User: My target is a DUF2442 domain-containing protein from Bacteroidales: MLKVTDVEYMGDYSLLCQFSDGKKKYVNLEPLLKYPMFAELKDKSLFTQFGLDGTIFWANGADIAPEFLYDKGTDYPPIAASLACSQGDCPPVSMQGRPQCF
The starting antibody Fv is: VH: QVQLKESGPGILQPSQTLSLTCSFSGFSEFLLIMTVSWIRQPSGKGLEWLAHISPTGRKRYNPSLKSRLKISKDTSNNQVFLKITSVDTADTATYYCVQQLVDYWGQGTSVTVSS VL: DIVLTQSPGSLAVSLGQRATISCRASESVTLSTTSLLHWYQQKPGQPPKLLIYRASDRASGIPDRFSGSGSRTDFTLTINPVEADDVATYYCQQSKGYPRTFGAGTKLEIK

Predicted complex (target, then binder):
């Protein structure tokens, strides 16, 4: 059964979710804020006070099935950047931040 | 949008178990993010929240009826169920299922407990 | 349980005038800066329909003559101007605590 095992707030209405299969996905939840139950979380102080119990839940009673987060999320790190680094050409991290793979 | 329809027995006798079904039609994506509630309204009276079930199966009950209530769902058939055991005349009401994502209510099903 | 007290129980308002309906909660229904207080309209023979959520946000398709205000324990639904289609019973509802609770309702009539 798919579960959310870890969640990190990534700013605005985005979360980095780790799943029971070991994958991490970047999930932007902003599109859900058009719905009344999730619109209650437009206040970022409420949005960031999520709990974790097999999935993400909030004090107003909202929760999200892990399959939704999994299907709507994008791979993290992005596949293109991961592939570039796997080729062994990454320079040392510099003042630019992200590794620059050759 | 999701369409909701309640179904139930119409008429019961006291001590029986009331079984209600909420059937959904529409986009299945909503089932992963929507909470479904049961709310009842006796004729000419106010609204009473009974229970809800979250997308992940988290349940909450009105404590005034908690020992008599059971909510469950069958996601493969797009259905949510409510059972109320040991009914009496005070359970006579219109029963609504409510989809909490867009706050959409079914038309309601009338239940009469006659003694 | 959080008790919601609505007033008045009924009111009659002339077409084109302003209607004001009050909802008072027995304890705060505001979490952080978000008020978990909602307003519903119910016409005879129909299910309730969401008008206002989070005290002041209009639901989709609700005309701007419906407005809500308030925080913590004191909330107001305003209908201005009142139209014939507004004859209904209005309920407030809180979603801060369990059980979820409703006010007893306010009947609006045209005089």
């Amino acid at each position: 059964m798919l579960k959310v095992t870890d969640v990190e707030y990534m700013g605005d209405y985005s979360l980095l979710c780790q799943f029971s299969d070991g994958k991490k996905k970047y999930v932007n939840l902003e599109p859900l804020l058009k719905y009344p139950m999730f619109a209650e979380l437009k206040d970022k102080s409420l949005f960031t006070q999520f709990g974790l119990d097999g999935t993400i839940f909030w004090a107003n009673g909202a929760d999200i099935a892990p399959e939704f987060l999994y299907d709507k999320g994008t791979d993290y790190p992005p596949i293109a950047a991961s592939l570039a680094c796997s080729q062994g050409d990454c320079p040392p991290v510099s003042m630019q931040g992200r590794p620059q793979c050759f | 949008q999701v369409q909701l329809k309640e179904s139930g027995p119409g008429i019961l006798q006291p001590s029986q178990t009331l079984s209600l079904t909420c059937s959904f039609s529409g986009f299945s994506e909503f089932l992963l993010i929507m909470t479904v509630s049961w709310i009842r309204q006796p004729s000419g009276k106010g609204l009473e929240w009974l229970a809800h079930i979250s997308p992940t199966g988290r349940k909450r009950y009105n404590p005034s009826l908690k020992s008599r209530l059971k909510i469950s769902k069958d996601t493969s058939n797009n259905q949510v169920f409510l059972k109320i055991t040991s009914v009496d005349t005070a359970d006579t009401a219109t029963y609504y299922c409510v989809q909490q994502l867009v706050d959409y209510w079914g038309q309601g099903t009338s239940v009469t407990v006659s003694s | 349980d959080i008790v919601l007290t609505q007033s008045p129980g009924s009111l009659a308002v002339s077409l084109g005038q302003r209607a004001t309906i009050s909802c008072r909660a027995s304890e705060s229904v505001t979490l952080s800066t978000t008020s978990l207080l909602h307003w519903y309209q119910q016409k005879p023979g129909q299910p309730p329909k969401l008008l206002i959520y989070r005290a002041s946000d209009r639901a989709s398709g609700i005309p701007d003559r419906f407005s809500g205000s308030g925080s913590r324990t004191d909330f107001t639904l305003t209908i201005n101007p009142v139209e014939a289609d507004d004859v209904a019973t209005y309920y407030c509802q809180q979603s801060k605590g369990y059980p979820r609770t409703f006010g007893a309702g306010t009947k609006l009539e045209i005089k």
How does it sit?

Advisor: Every structure and binding outcome here is computed, with nothing measured. Numbering is sequential along each chain; residues marked HC (heavy chain) or LC (light chain) are the antibody's.

HC CDR-H1 and CDR-H3 cover the target's hydrophobic Y35, M37, F38, I64 and F68, while CDR-H2 meets its acidic D53 and D63. LC CDR-L1 hydrogen-bonds to target E40, D43 and S45.

User: LC S32 hydrogen-bonds to target D43 and S45, LC L36 rests on E40, and LC Y98 grazes G61. Can I order LC S32T+L36F+Y98R without losing binding?

Advisor: No, predicted binding drops sharply. LC T32 and R98 find no stable partner, LC F36 only brushes target N60, and LC T33 loses its backbone bond to D43. Disrupting that polar network probably contributes.

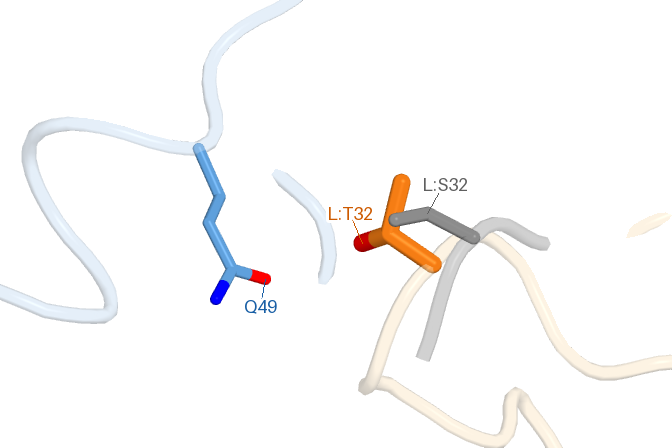
LC S32T near target Q49, with the old binder overlaid on the new pose (old side chain gray, new orange, target blue). Dashes in these pictures mark polar contacts in a single prediction; the description keeps to bonds found in a majority of the models.

User: LC R54 contacts target A39 and E40 and bonds to A39's backbone; LC S95 skims E40. Does LC R54Y+S95N undermine the parent?

Advisor: Yes, badly, in the model. LC Y54 bonds to target P36's backbone instead, and LC N95 holds nothing steadily. HC I33 also leaves target F38 and I64, suggesting a disturbed hydrophobic patch.

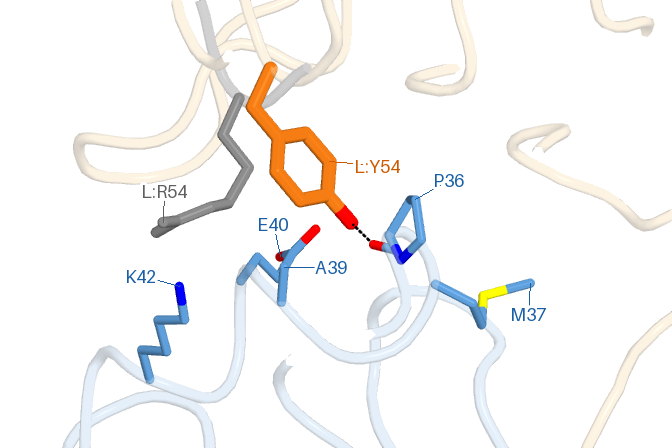
LC R54Y with target P36, M37, A39, E40 and K42.

User: HC L32 lies against target A65, E67 and F68, with a backbone bond to A65. HC T35 touches M37. Should HC L32G+T35V be avoided?

Advisor: No, it boosts predicted binding and becomes the parent. HC G32 keeps the backbone bond, and HC I33 gains target L32. Glycine may let the loop settle, while valine plausibly suits the greasy target M37; their shares can't be separated.

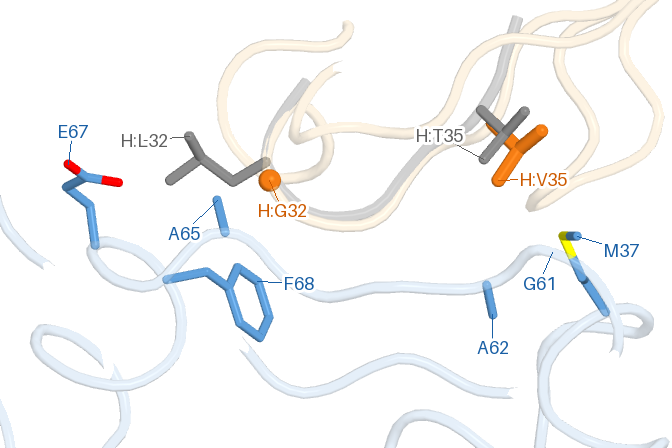
HC L32G+T35V with target M37, A65, E67 and F68.

User: HC V35 touches target M37, and LC Y98 bonds to the backbone of A59, N60 and G61. Which way does binding move with HC V35W+LC Y98K?

Advisor: Steeply downward, by prediction. HC W35 adds target G61 and A62, but LC K98 loses the tyrosine's bonds and HC T56 its backbone bond to D63. The large indole may crowd this stretch.

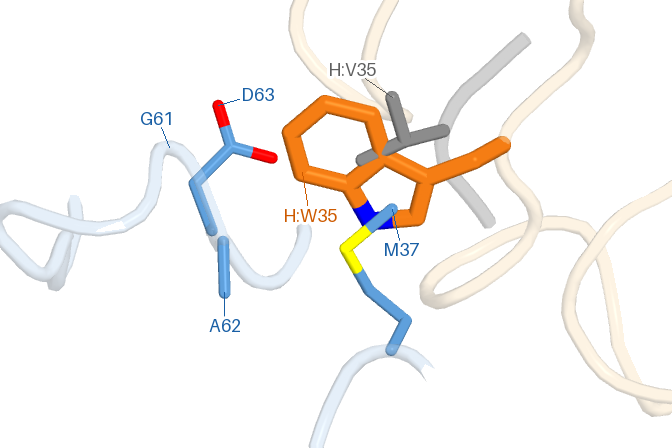
HC V35W with target M37, G61, A62 and D63.

User: HC L101 sits on target Y35 and F38; LC T33 bonds to D43 through backbone and side chain. Rate HC L101V+LC T33H: helps, hurts or neutral?

Advisor: It helps, in the model, and is the new parent. HC V101 and Q100 both gain target M37, while LC H33 keeps only the backbone bond. The shorter valine may let CDR-H3 nestle closer.

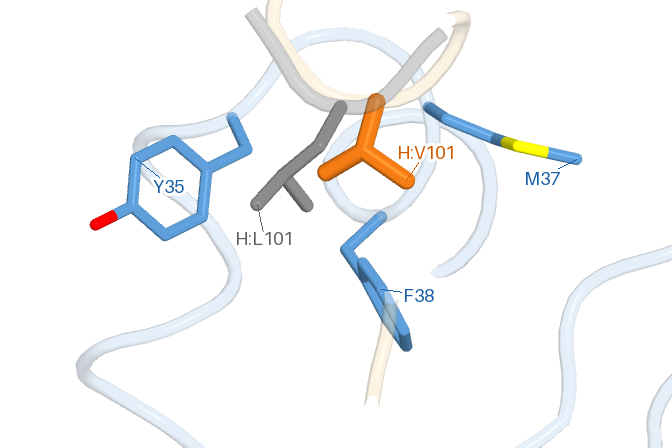
HC L101V with target Y35, M37 and F38.

User: LC Y53 covers target P36 and A39; LC R54 bonds to A39's backbone, close to the like-charged K42. How does LC Y53F+R54H look?

Advisor: Poor; predicted binding deteriorates. LC F53 retains only target P36, LC H54 lacks the backbone bond, and LC H38 loses its bond to E40. Those losses apparently outweigh any relief of charge repulsion.

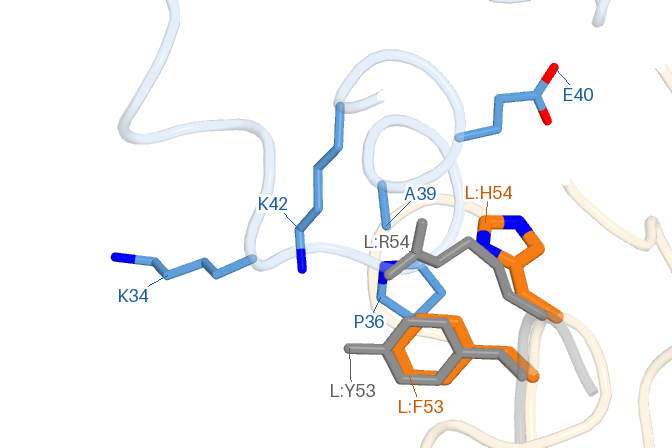
LC Y53F+R54H with target P36, A39, E40 and K42.

User: HC F30 leans on target Y35, and LC S95 now hydrogen-bonds to E40. Can I safely order HC F30H+LC S95A?

Advisor: Yes, binding is expected to hold steady, though the parent stays. HC H30 keeps the packing and adds a hydrogen bond to target Y35, perhaps offsetting the one LC A95 cannot make.

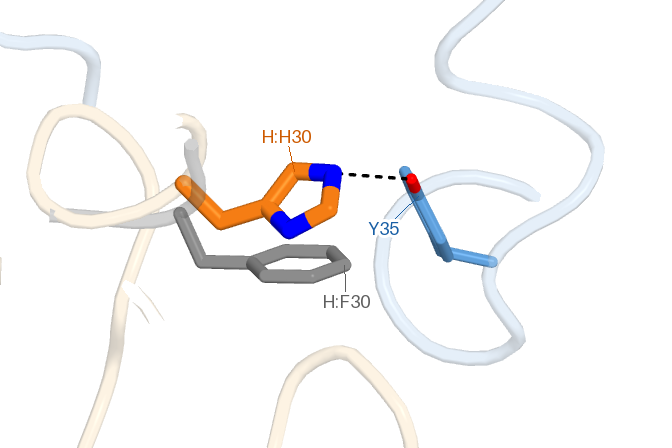
HC F30H with target Y35.

User: HC S54 hydrogen-bonds to target D63, and LC L31 rests against L46. Does HC S54Y+LC L31V undermine the parent?

Advisor: Yes, predicted binding falls severely. The model cannot place this mutant reliably, so its contacts are unknown. Tyrosine may be too large beside target D63, but that is conjecture.

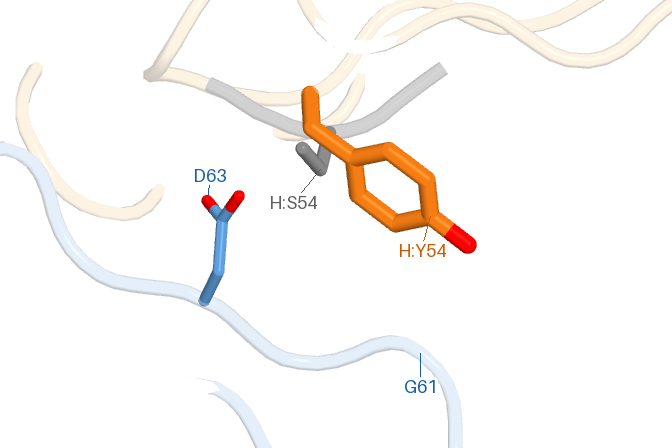
HC S54Y with target G61 and D63.

User: HC G32 bonds to target A65's backbone, HC V35 touches M37, and LC T34 grazes E40, D43 and L46. Should I avoid HC G32L+V35L+LC T34V?

Advisor: Yes, computed binding drops a long way. All three add contacts, with HC L32 regaining target E67 and F68, yet HC I33 loses Y35 and HC Q100 loses M37. Extra bulk may prop the surfaces apart.

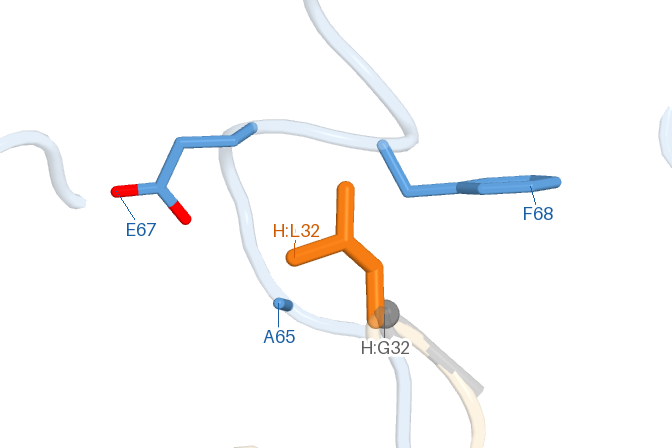
HC G32L with target A65, E67 and F68.

User: LC H33 bonds to target D43, LC K96 has no regular partner, and LC Y98 bonds to the A59–G61 backbone. Where does LC H33T+K96R+Y98F take binding?

Advisor: Nowhere; the prediction stays about flat, so the parent stands. LC T33 restores a side-chain bond to target D43, LC R96 stays unengaged, and LC F98 lies against N60. The tyrosine's hydroxyl seems dispensable, at least in this combination.

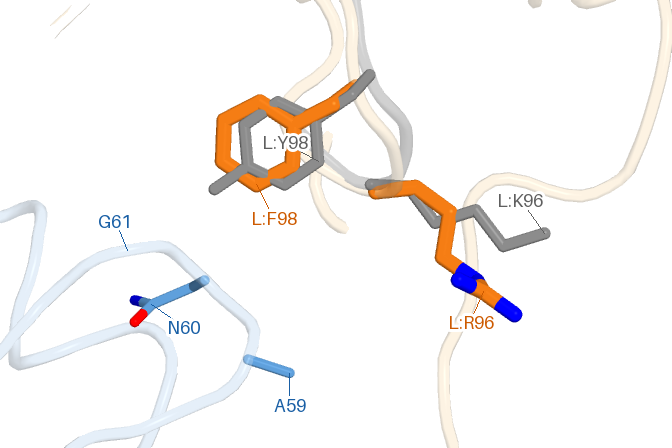
LC K96R+Y98F with target A59, N60 and G61.

User: HC F30 meets target Y35, and HC V101 meets Y35, M37 and F38. How do you rate HC F30V+V101F?

Advisor: It hurts predicted binding. HC V30 scarcely reaches target Y35. HC F101 keeps the same partners, but HC I33 loses F38, possibly displaced by the new ring.

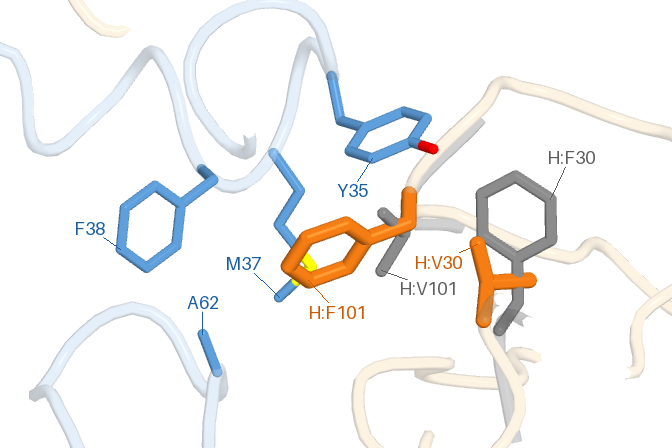
HC F30V+V101F with target Y35, M37, F38 and A62.

User: HC E29 brushes target F68, while HC I33 contacts target L32, Y35, F38, I64 and F68. How does HC E29Y+I33R look?

Advisor: Very poor; predicted binding collapses, and no dependable pose emerges. Forcing a charged arginine into that hydrophobic cluster is the likelier cause, though neither mutation is tested alone.

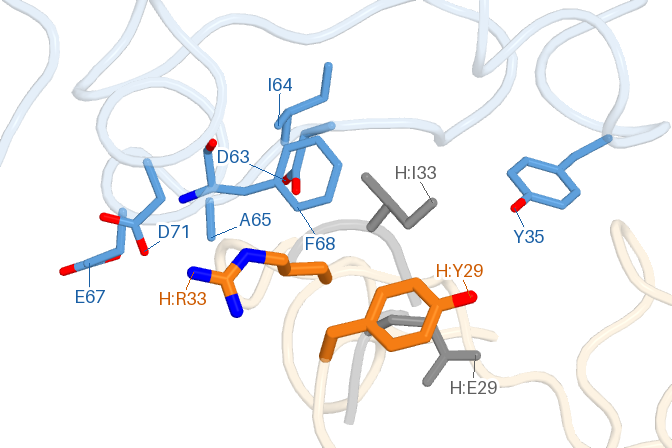
HC E29Y+I33R overlaid on the parent's pose, with target Y35, I64, E67 and F68.

User: HC P55 touches target D63, LC H33 bonds to D43, and LC S95 to E40. Can I order HC P55A+LC H33T+S95R without losing binding?

Advisor: Yes, binding is predicted to improve, making this the parent. LC R95 forms a salt bridge with target E40. HC A55 has the backbone NH that proline lacks and bonds to D63, while LC T33 again bonds twice to D43. All three plausibly complement this acidic surface.

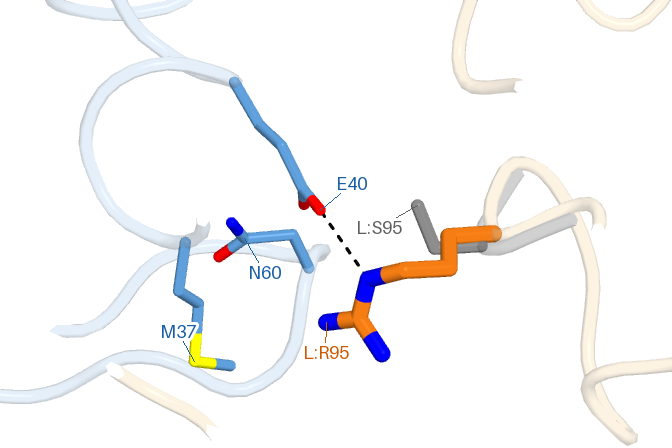
LC S95R with target M37, E40 and N60.

User: LC S32 bonds to target D43 and S45, and LC R95 pairs with E40. Does LC S32R+R95Y undermine the parent?

Advisor: Yes, heavily, by prediction. Both new side chains only graze the target. The salt bridge disappears, as do the bonds from LC T33 to D43 and LC H38 to E40. As with threonine earlier, LC position 32 may lack room for more than serine.

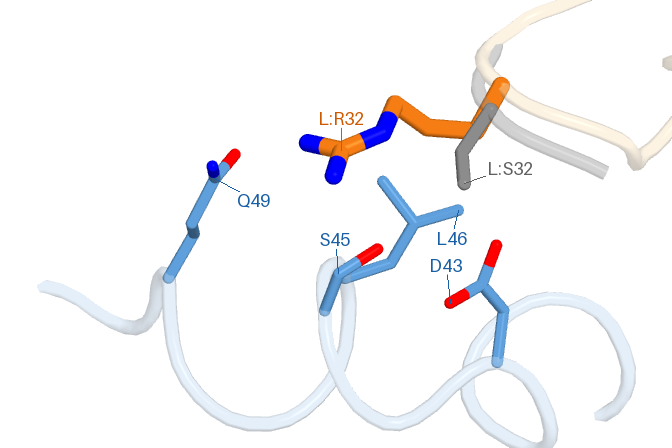
LC S32R with target D43, S45, L46 and Q49.

User: HC F30 touches target Y35; HC R58 pairs with D53 and lies on F57. Should HC F30Y+R58I be avoided?

Advisor: Yes, modelled binding drops. HC Y30 still meets target Y35, but HC I58 merely skims D63, so losing the salt bridge and F57 packing is the probable cost.

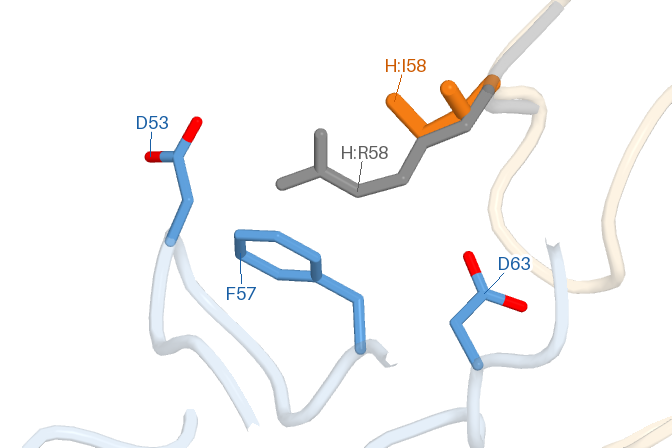
HC R58I with target D53, F57 and D63.

User: HC V101 touches target Y35 and F38 and bonds to M37's backbone; LC R95 pairs with E40. Which way does HC V101L+LC R95S move binding?

Advisor: Downward, in the prediction. HC L101 keeps the aromatic contacts without the backbone bond, and LC S95 hardly reaches target E40. Either reversion could be responsible.

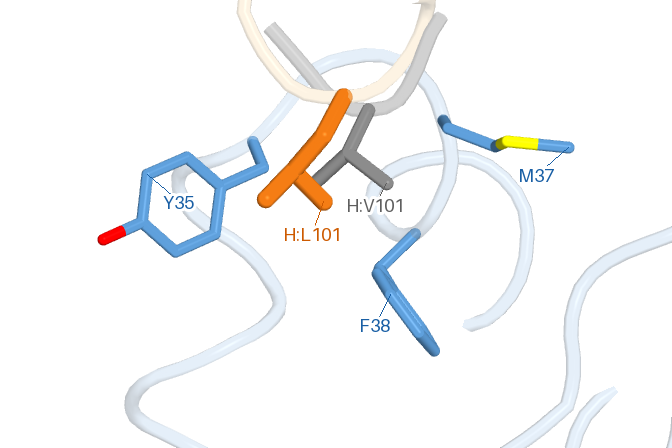
HC V101L with target Y35, M37 and F38.

User: LC T33 bonds twice to target D43; LC T34 grazes E40, D43 and L46. Your rating for LC T33S+T34S?

Advisor: Neutral by prediction, so the parent stays. The serines reproduce those contacts, suggesting the methyl groups add little.

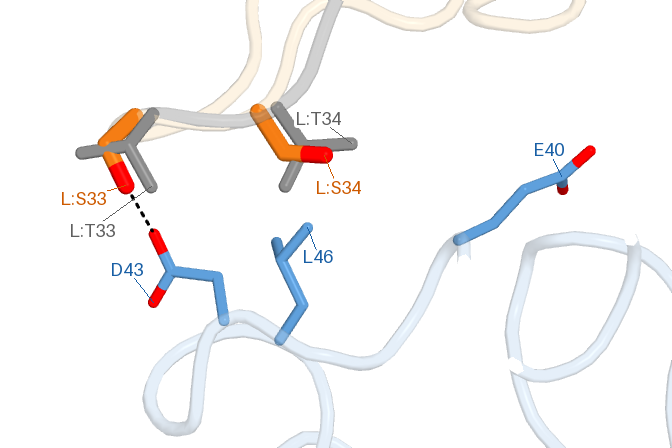
LC T33S+T34S with target E40, D43 and L46.

User: Which design is best overall, and what does this target want?

Advisor: The best carries HC L32G+T35V+P55A+L101V and LC S95R, with a confidently modelled interface and far better predicted binding than the start: VH: QVQLKESGPGILQPSQTLSLTCSFSGFSEFLGIMVVSWIRQPSGKGLEWLAHISATGRKRYNPSLKSRLKISKDTSNNQVFLKITSVDTADTATYYCVQQVVDYWGQGTSVTVSS VL: DIVLTQSPGSLAVSLGQRATISCRASESVTLSTTSLLHWYQQKPGQPPKLLIYRASDRASGIPDRFSGSGSRTDFTLTINPVEADDVATYYCQQRKGYPRTFGAGTKLEIK

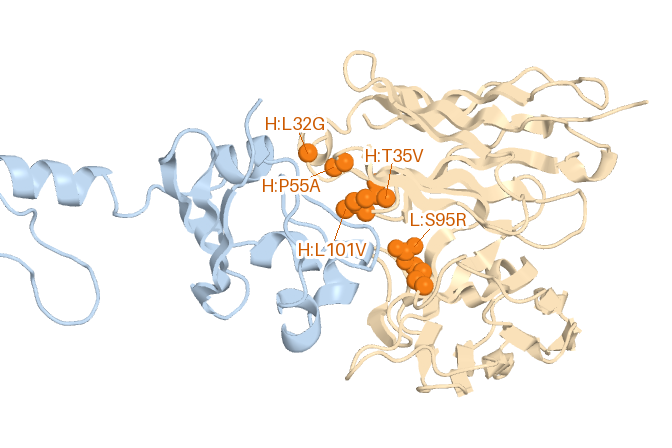
The final complex, with target pale blue, binder pale orange and changed side chains as orange spheres.

Advisor: Mutations always come in groups here, so individual roles are inferred. Against the target's hydrophobic patch around Y35, M37, F38, I64 and F68, the predictions favor compact nonpolar residues, HC I33, V35 and V101, alongside HC G32 and a ring at HC 30.

For the acidic residues, they favor HC R58 at target D53 and LC R95 at E40, plus small hydrogen-bond donors: HC S54, T56 and the A55 backbone at D63, and LC S32 with threonine or serine at LC 33 for D43. They also favor keeping LC R54 at target A39 and an aromatic LC 98 near N60.

They disfavor extra bulk at HC 32, 35, 54 and 101 or LC 32, and positive charge at HC 33 or LC 98. Additional contacts alone do not ensure better predicted binding.